Target, a CZB domain-containing protein from Burkholderiales: MAAHENWKIRLSTFLAGKSSEYLRPEIICFDNRCDLGKWLHGSAQEQLGKYSSFQQLVAEHKSFHYHASNVVSLTQSGKKEEAQKLLLNGFQQSSERVIKLLNELS

Starting design, a 78-residue minibinder: PPPRRELILEIALSHLDDQIDVYREIYRTYERILREYGDELSEEERRIYRRMLRILRRYYRFLKRFRRRLRRRRRRRR

The predicted pose of the binder on its target:
């Protein structure tokens, strides 16, 4: 392996280490392990579970975590252009859809 | 049981906290990339990360303003 690309290996290793505490893809992906996810699958489900707007909110919240996990994974793999595209298109759009659903539920 | 509007408001505030935390940590990651590896990046690569920082900062600020508005709404109902 050429020494010229050693800095890319160091960056990938650094990003993997940094995300191990807060932004690990496997933790971000599991929406039911964050405080909001526990609430949505628990008491909120009991009170609101029959409403289609609430069911859509739960699905979009899960999608938000999935996209966030993918942005982190792409960044850790050095695929910054793909991460940027996902950030602008999938991740941000999912966040906006959740906010829209919250407004419709209110 | 609490009124449905109050429950929805609390869910919205909890969701905004979650989104704000995620946006903050992604912002810090890219900021650190530029700070610690910026000299090893091409100018085009640095531009990509700077654009990502601007986007993240703008939306992060929007989420915080939206959260502040919802917190005011919660206080008015009491």
């Amino acid at each position: 392996m050429a020494a010229h690309e050693n800095w890319k290996i160091r960056l990938s290793t650094f990003l993997a280490g940094k995300s191990s505490e807060y932004l690990r893809p496997e933790i971000i992906c599991f929406d039911n392990r964050c405080d909001l996810g526990k609430w949505l699958h628990g008491s909120a489900q009991e009170q609101l579970g029959k409403y289609s707007s609430f069911q859509q909110l739960v699905a979009e919240h899960k999608s938000f975590h999935y996209h966030a996990s993918n942005v982190v994974s792409l960044t850790q793999s050095g695929k910054k252009e793909e991460a940027q595209k996902l950030l602008l298109n999938g991740f941000q759009q999912s966040s906006e859809r959740v906010i829209k659903l919250l407004n419709e539920l209110s | 049981p609490p009124p449905r509007r109050e429950l929805i408001l609390e869910i919205a505030l909890s969701h905004l906290d979650d989104q704000i935390d995620v946006y903050r940590e992604i912002y810090r990651t890219y900021e650190r990339i530029l700070r610690e590896y910026g000299d090893e990046l091409s100018e085009e690569e640095r531009r990509i990360y700077r654009r990502m920082l601007r986007i993240l900062r703008r939306y992060y600020r929007f989420l915080k303003r939206f959260r502040r508005r919802l917190r005011r709404r919660r206080r008015r109902r009491r």

The site is a long, mostly helical surface of the target. The binder is a pair of helices joined by a short loop. Its first helix runs from target W39, L48 and L102, past F64 and F91, to L11 and F14. The loop lies by target W7, and the second helix returns along the target from K80 to I99. Every structure and binding effect described here is a computational prediction, not a measurement. Each variant is built on the incumbent, the best design so far, and compared with it.

## Variant 1: I8Q/Y59L

I8Q/Y59L is predicted to impair binding, so the starting design stays. There, binder I8 rests against target L105 and binder Y59 against target E96, both on helices. The variant cannot be placed reliably on the target, which leaves its new contacts unknown. One mutation makes a hydrophobic side chain polar and the other removes an aromatic ring; either could be responsible.

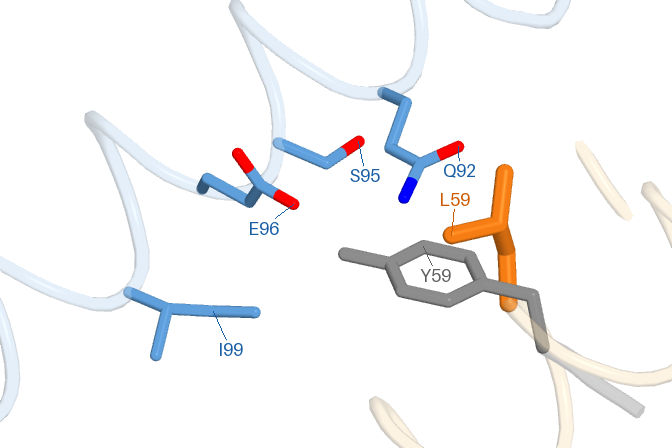
Y59L beside target Q92, S95, E96 and I99, with the old side chain in gray, the new one in orange and target residues in blue. Throughout, dashed lines are the polar contacts of just the one model drawn; only those that persist from model to model count as bonds in the text.

## Variant 2: R24L

R24L is expected to be a much stronger binder and becomes the incumbent. Position 24 is on the binder's first helix, and neither arginine nor leucine keeps a consistent contact with the target, so contacts do not explain the gain. Leucine might help the two helices hold together, or an arginine-rich binder might benefit from shedding a positive charge.

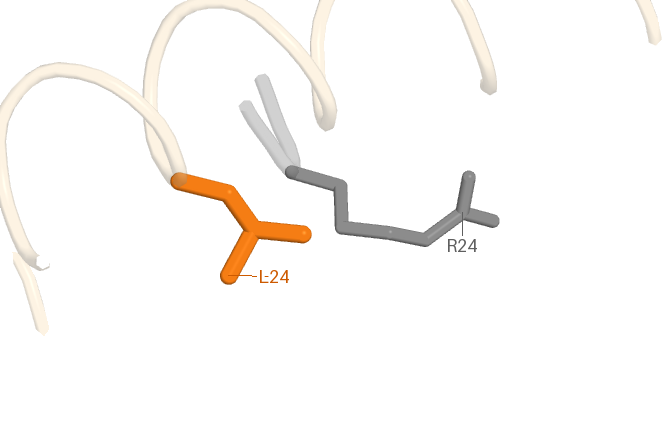
R24L, with no target residue near enough to be drawn.

## Variant 3: I8N/Y59L

I8N/Y59L is predicted to be very harmful and is discarded. In this incumbent, binder I8 touches target W39 and S106, and binder Y59 touches target Q92. The variant has no dependable docked arrangement. Glutamine and asparagine at position 8 have now both accompanied a loss, but each came with Y59L, so the blame cannot be assigned to either position.

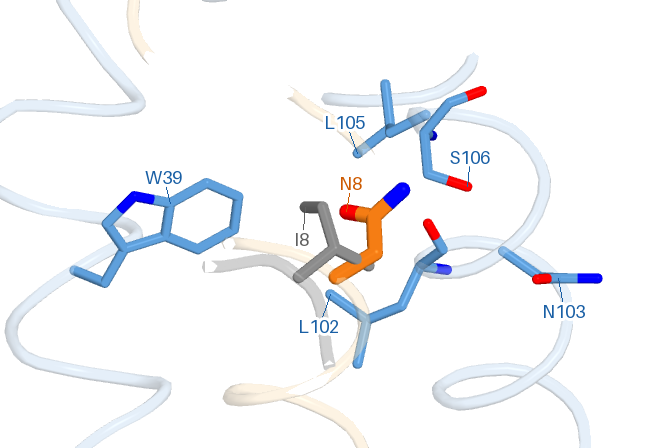
I8N, with the variant overlaid on the earlier design's pose, near target W39, L102, N103, L105 and S106.

## Variant 4: M52D

M52D is expected to be a far weaker binder and is not kept. M52, on the binder's second helix, lies against target Q84, and with aspartate the model no longer settles on a placement. A short, charged side chain probably cannot replace methionine's flexible, nonpolar surface, and aspartate is also a poor helix former.

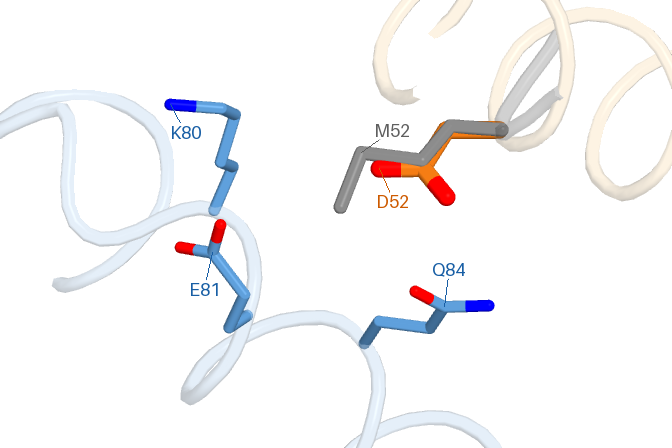
M52D, with the variant overlaid on the earlier design's pose, beside target K80, E81 and Q84.

## Variant 5: L41S

L41S is predicted to impair binding severely, and the leucine stays. From the loop between the binder's helices, L41 leans on target W7, whereas serine only grazes it. The likely cost is the loss of hydrophobic cover over the indole ring, which a small hydroxyl-bearing side chain cannot supply.

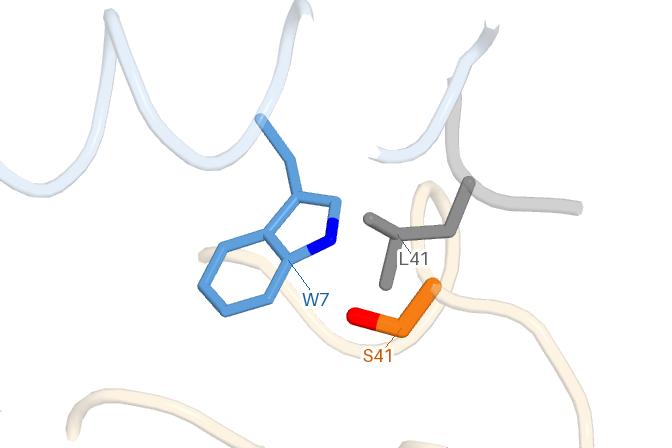
L41S beside target W7.

## Variant 6: M52Y

M52Y is predicted to be very harmful and is dropped. Binder M52 again gives up its place against target Q84 for a complex that cannot be modelled with confidence. Since both a small acid and a large aromatic fare badly, the position seems to need something close to methionine's size and flexibility.

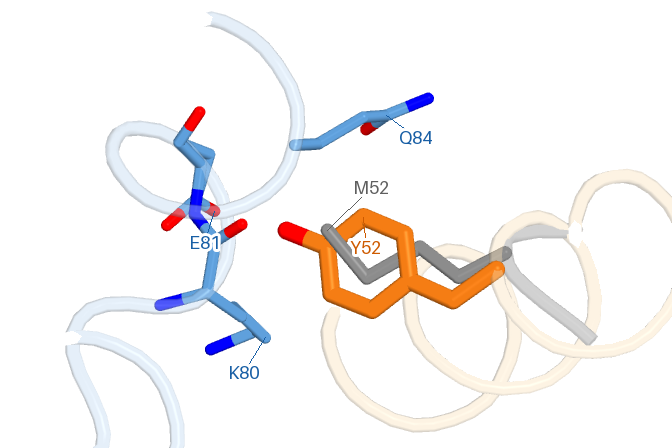
M52Y, with the variant overlaid on the earlier design's pose, beside target K80, E81 and Q84.

## Variant 7: R32M

R32M is predicted to be harmless but no real help, so the incumbent stands. On the binder's first helix, arginine and methionine both lie against target F14, suggesting that a long aliphatic stretch suffices and the charge is dispensable. Elsewhere, binder R51 reaches target Q84 and binder Y59 gains a hydrogen bond to target S95, without a net predicted benefit.

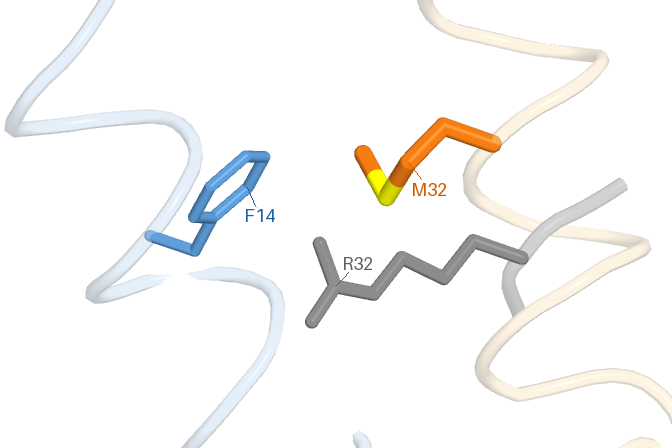
R32M beside target F14.

## Variant 8: Y37E

Y37E is expected to be a much weaker binder and is set aside. Y37, near the end of the binder's first helix, sits against target L11; with glutamate, the binder's position becomes uncertain. A carboxylate is a poor partner for leucine, so losing the ring's nonpolar face is a plausible cause.

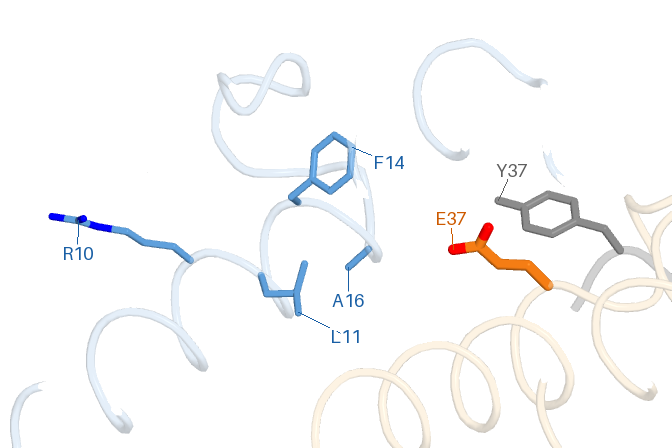
Y37E among target R10, L11, F14 and A16.

## Variant 9: S14A/Q19E

S14A/Q19E is predicted to impair binding, and neither mutation is kept. Both are on the binder's first helix. Binder S14 donates a hydrogen bond to target D35, while alanine simply touches target L36. Binder Q19 rests on target F64 and hydrogen-bonds to S95; glutamate keeps F64 but bonds to S94 and comes close to the like-charged target E60.

The binder also shifts. Its I11 gains target F54 and L57, while its V22 loses target F91. The missing serine bond and the charge repulsion are both reasonable suspects, and this pair cannot separate them.

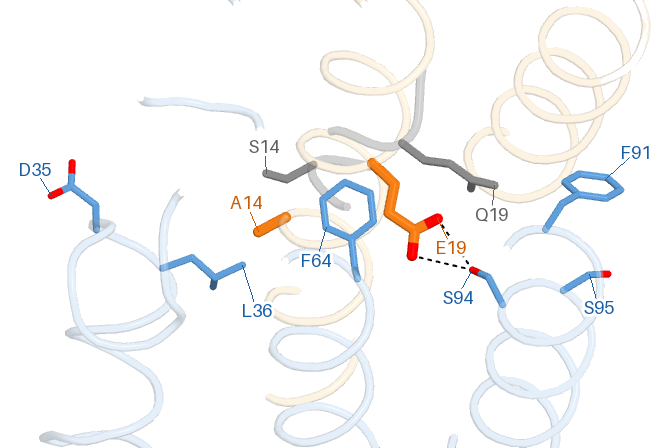
Q19E and S14A with target D35, L36, F64, F91, S94 and S95.

## Variant 10: P3T

P3T is predicted to impair binding sharply, so the proline is retained. In the binder's N-terminal loop, P3 nestles against target W39 and L48, but threonine finds no lasting partner. The binder moves and makes some new contacts, while its I8, R32 and E40 lose target S106, F14 and W7, respectively. Proline's rigid, nonpolar ring may fix this end and thereby keep distant parts of the interface in register.

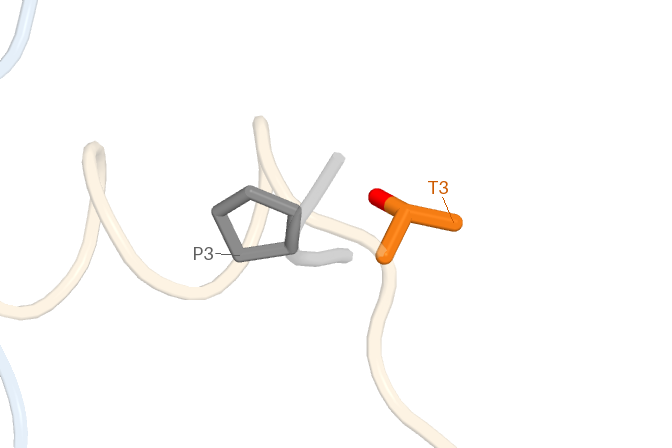
P3T, with the old binder overlaid on the new pose and no target residue near enough to be drawn.

## Variant 11: L7Y/Y27W

L7Y/Y27W is predicted to improve binding, and both mutations join R24L in the incumbent. Early in the first helix, binder L7 touches target W39. Tyrosine keeps that contact, extends to target A44, Q47 and L48, and hydrogen-bonds to S43 and to the backbone of S43 and A44. A ring tipped with a hydroxyl suits this mix of nonpolar surface and polar groups. Binder H15 also gains a hydrogen bond to target H61.

At binder position 27, neither tyrosine nor tryptophan engages the target consistently. L7Y thus offers the more visible explanation, but it is not tested alone, and Y27W could contribute indirectly.

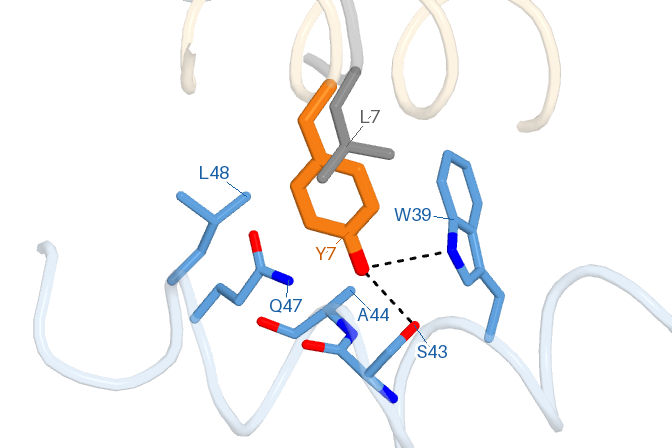
L7Y, with the old binder overlaid on the new pose, among target W39, S43, A44, Q47 and L48.

## Variant 12: I33Q

I33Q is predicted to be very harmful and is not adopted. I33, late in the binder's first helix, contacts target L11, and the glutamine variant yields no trustworthy complex. An amide placed against this nonpolar patch would probably give up water without finding hydrogen-bond partners in return.

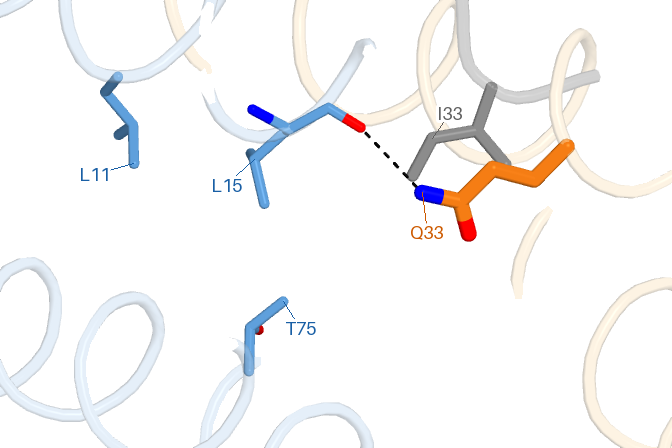
I33Q near target L11, L15 and T75.

## Variant 13: H15V

H15V is expected to be a stronger binder and takes over as the incumbent. Binder H15, on the first helix, sits among target L36, L40, L57 and L102, and hydrogen-bonds to H61. Valine keeps L36, L57 and L102 but gives up L40 and H61. In a pocket so rich in leucine, a compact hydrocarbon may be worth more than a polar ring with its hydrogen bond. Nearby, binder Q19 gains contact with target S95 and loses I99, and binder E25 comes close to the like-charged target E26.

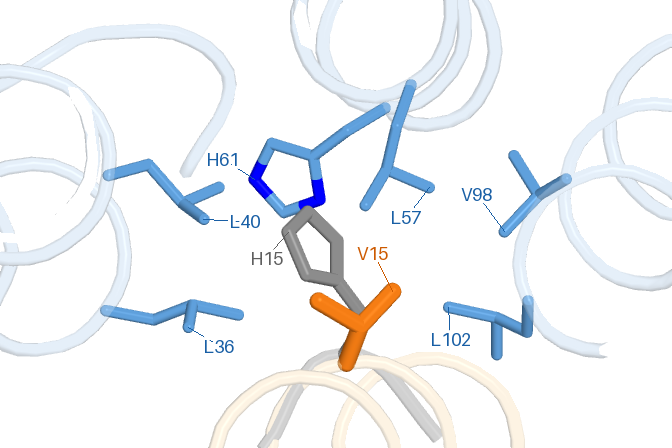
H15V among target L36, L40, L57, H61, V98 and L102.

## Variant 14: I33W

With I33W, the design is expected to be a weaker binder, so the isoleucine stays. Binder I33 now touches both target L11 and L15. Tryptophan leaves them for target T75, and neighboring binder R32 loses target F14. Taken with I33Q, this suggests that the patch needs a side chain that is both nonpolar and modest in size.

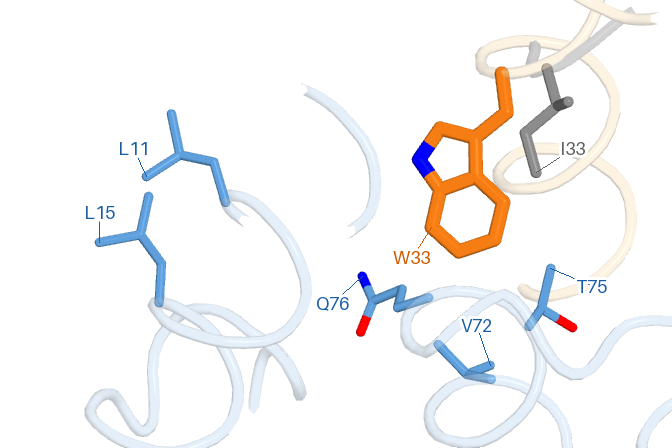
I33W with target L11, L15, V72, T75 and Q76.

## Variant 15: E25D/I26L

E25D/I26L is predicted to be neutral and is not carried forward. Midway along the first helix, binder E25 touches target I27 and forms a salt bridge with target R24, at the price of lying near target E26. The shorter aspartate leaves all of these for target Y22. Binder I26 contacts target A68 and F91, while leucine keeps only F91. Losing an attraction along with a repulsion may roughly cancel, though the two mutations could also offset each other.

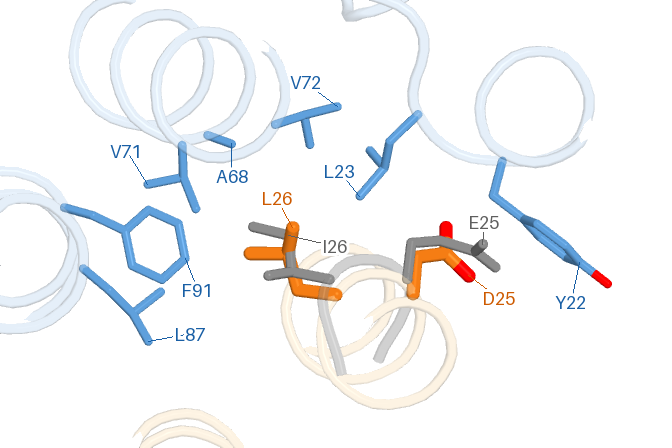
I26L and E25D with target Y22, L23, A68, V71, V72, L87 and F91.

## Variant 16: I11V

I11V is predicted to leave binding about the same, and the incumbent remains. Binder I11, on the first helix, touches target W39 and A44. Valine keeps W39 and meets L48 instead of A44, while binder V15 picks up target L40. Small adjustments apparently accommodate the slightly shorter branched side chain.

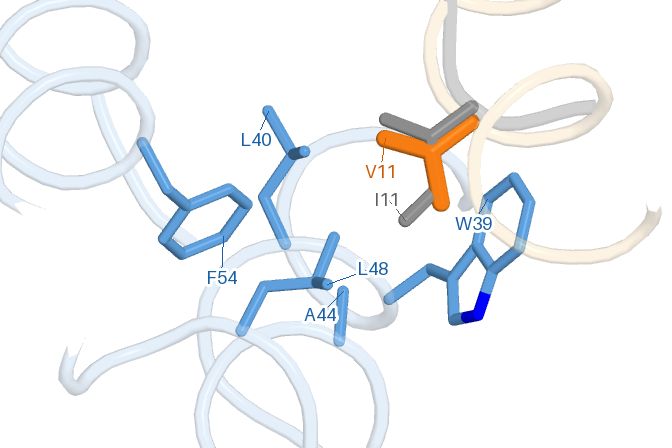
I11V among target W39, L40, A44, L48 and F54.

## What this target wants

The best design is variant 13, which carries L7Y/H15V/R24L/Y27W. It is expected to be a much stronger binder than the starting design, and its interface is modelled with confidence.

Final sequence: PPPRREYILEIALSVLDDQIDVYLEIWRTYERILREYGDELSEEERRIYRRMLRILRRYYRFLKRFRRRLRRRRRRRR

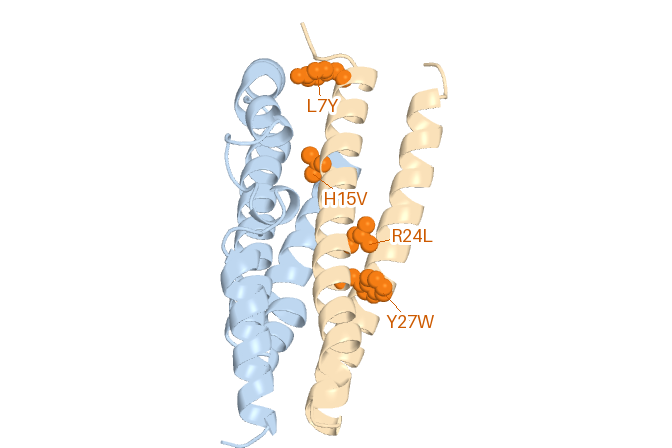
The whole final complex, with the target in pale blue, the binder in pale orange and the side chains that differ from the start as orange spheres.

The predictions favor well-fitted nonpolar contacts at both ends of the binder. Around target W39 and L48, they favor proline at binder position 3, isoleucine or valine at 11, and tyrosine at 7, the last tested only together with Y27W. The target's L36, L57 and L102 pocket prefers valine to histidine at binder position 15. At the other end, binder I33 and Y37 should cover target L11, and binder L41 should cover target W7, while position 32 accepts arginine or methionine against target F14. On the second helix, methionine is favored at 52, facing target Q84.

Between the ends, the model places binder V22, Y23 and I26 against target F91, and has binder Q19 and Y59 hydrogen-bonding to target S95. The paired mutations argue for keeping binder I8, S14, Q19 and Y59, without showing which matter individually. Leucine at binder position 24 brings a large predicted gain with no steady contact, so positions outside the interface deserve attention too.

The predictions disfavor polar or charged replacements at binder positions 3, 33, 37, 41 and 52, and bulky aromatics at 33 and 52. An acid at 19, near target E60, is also suspect.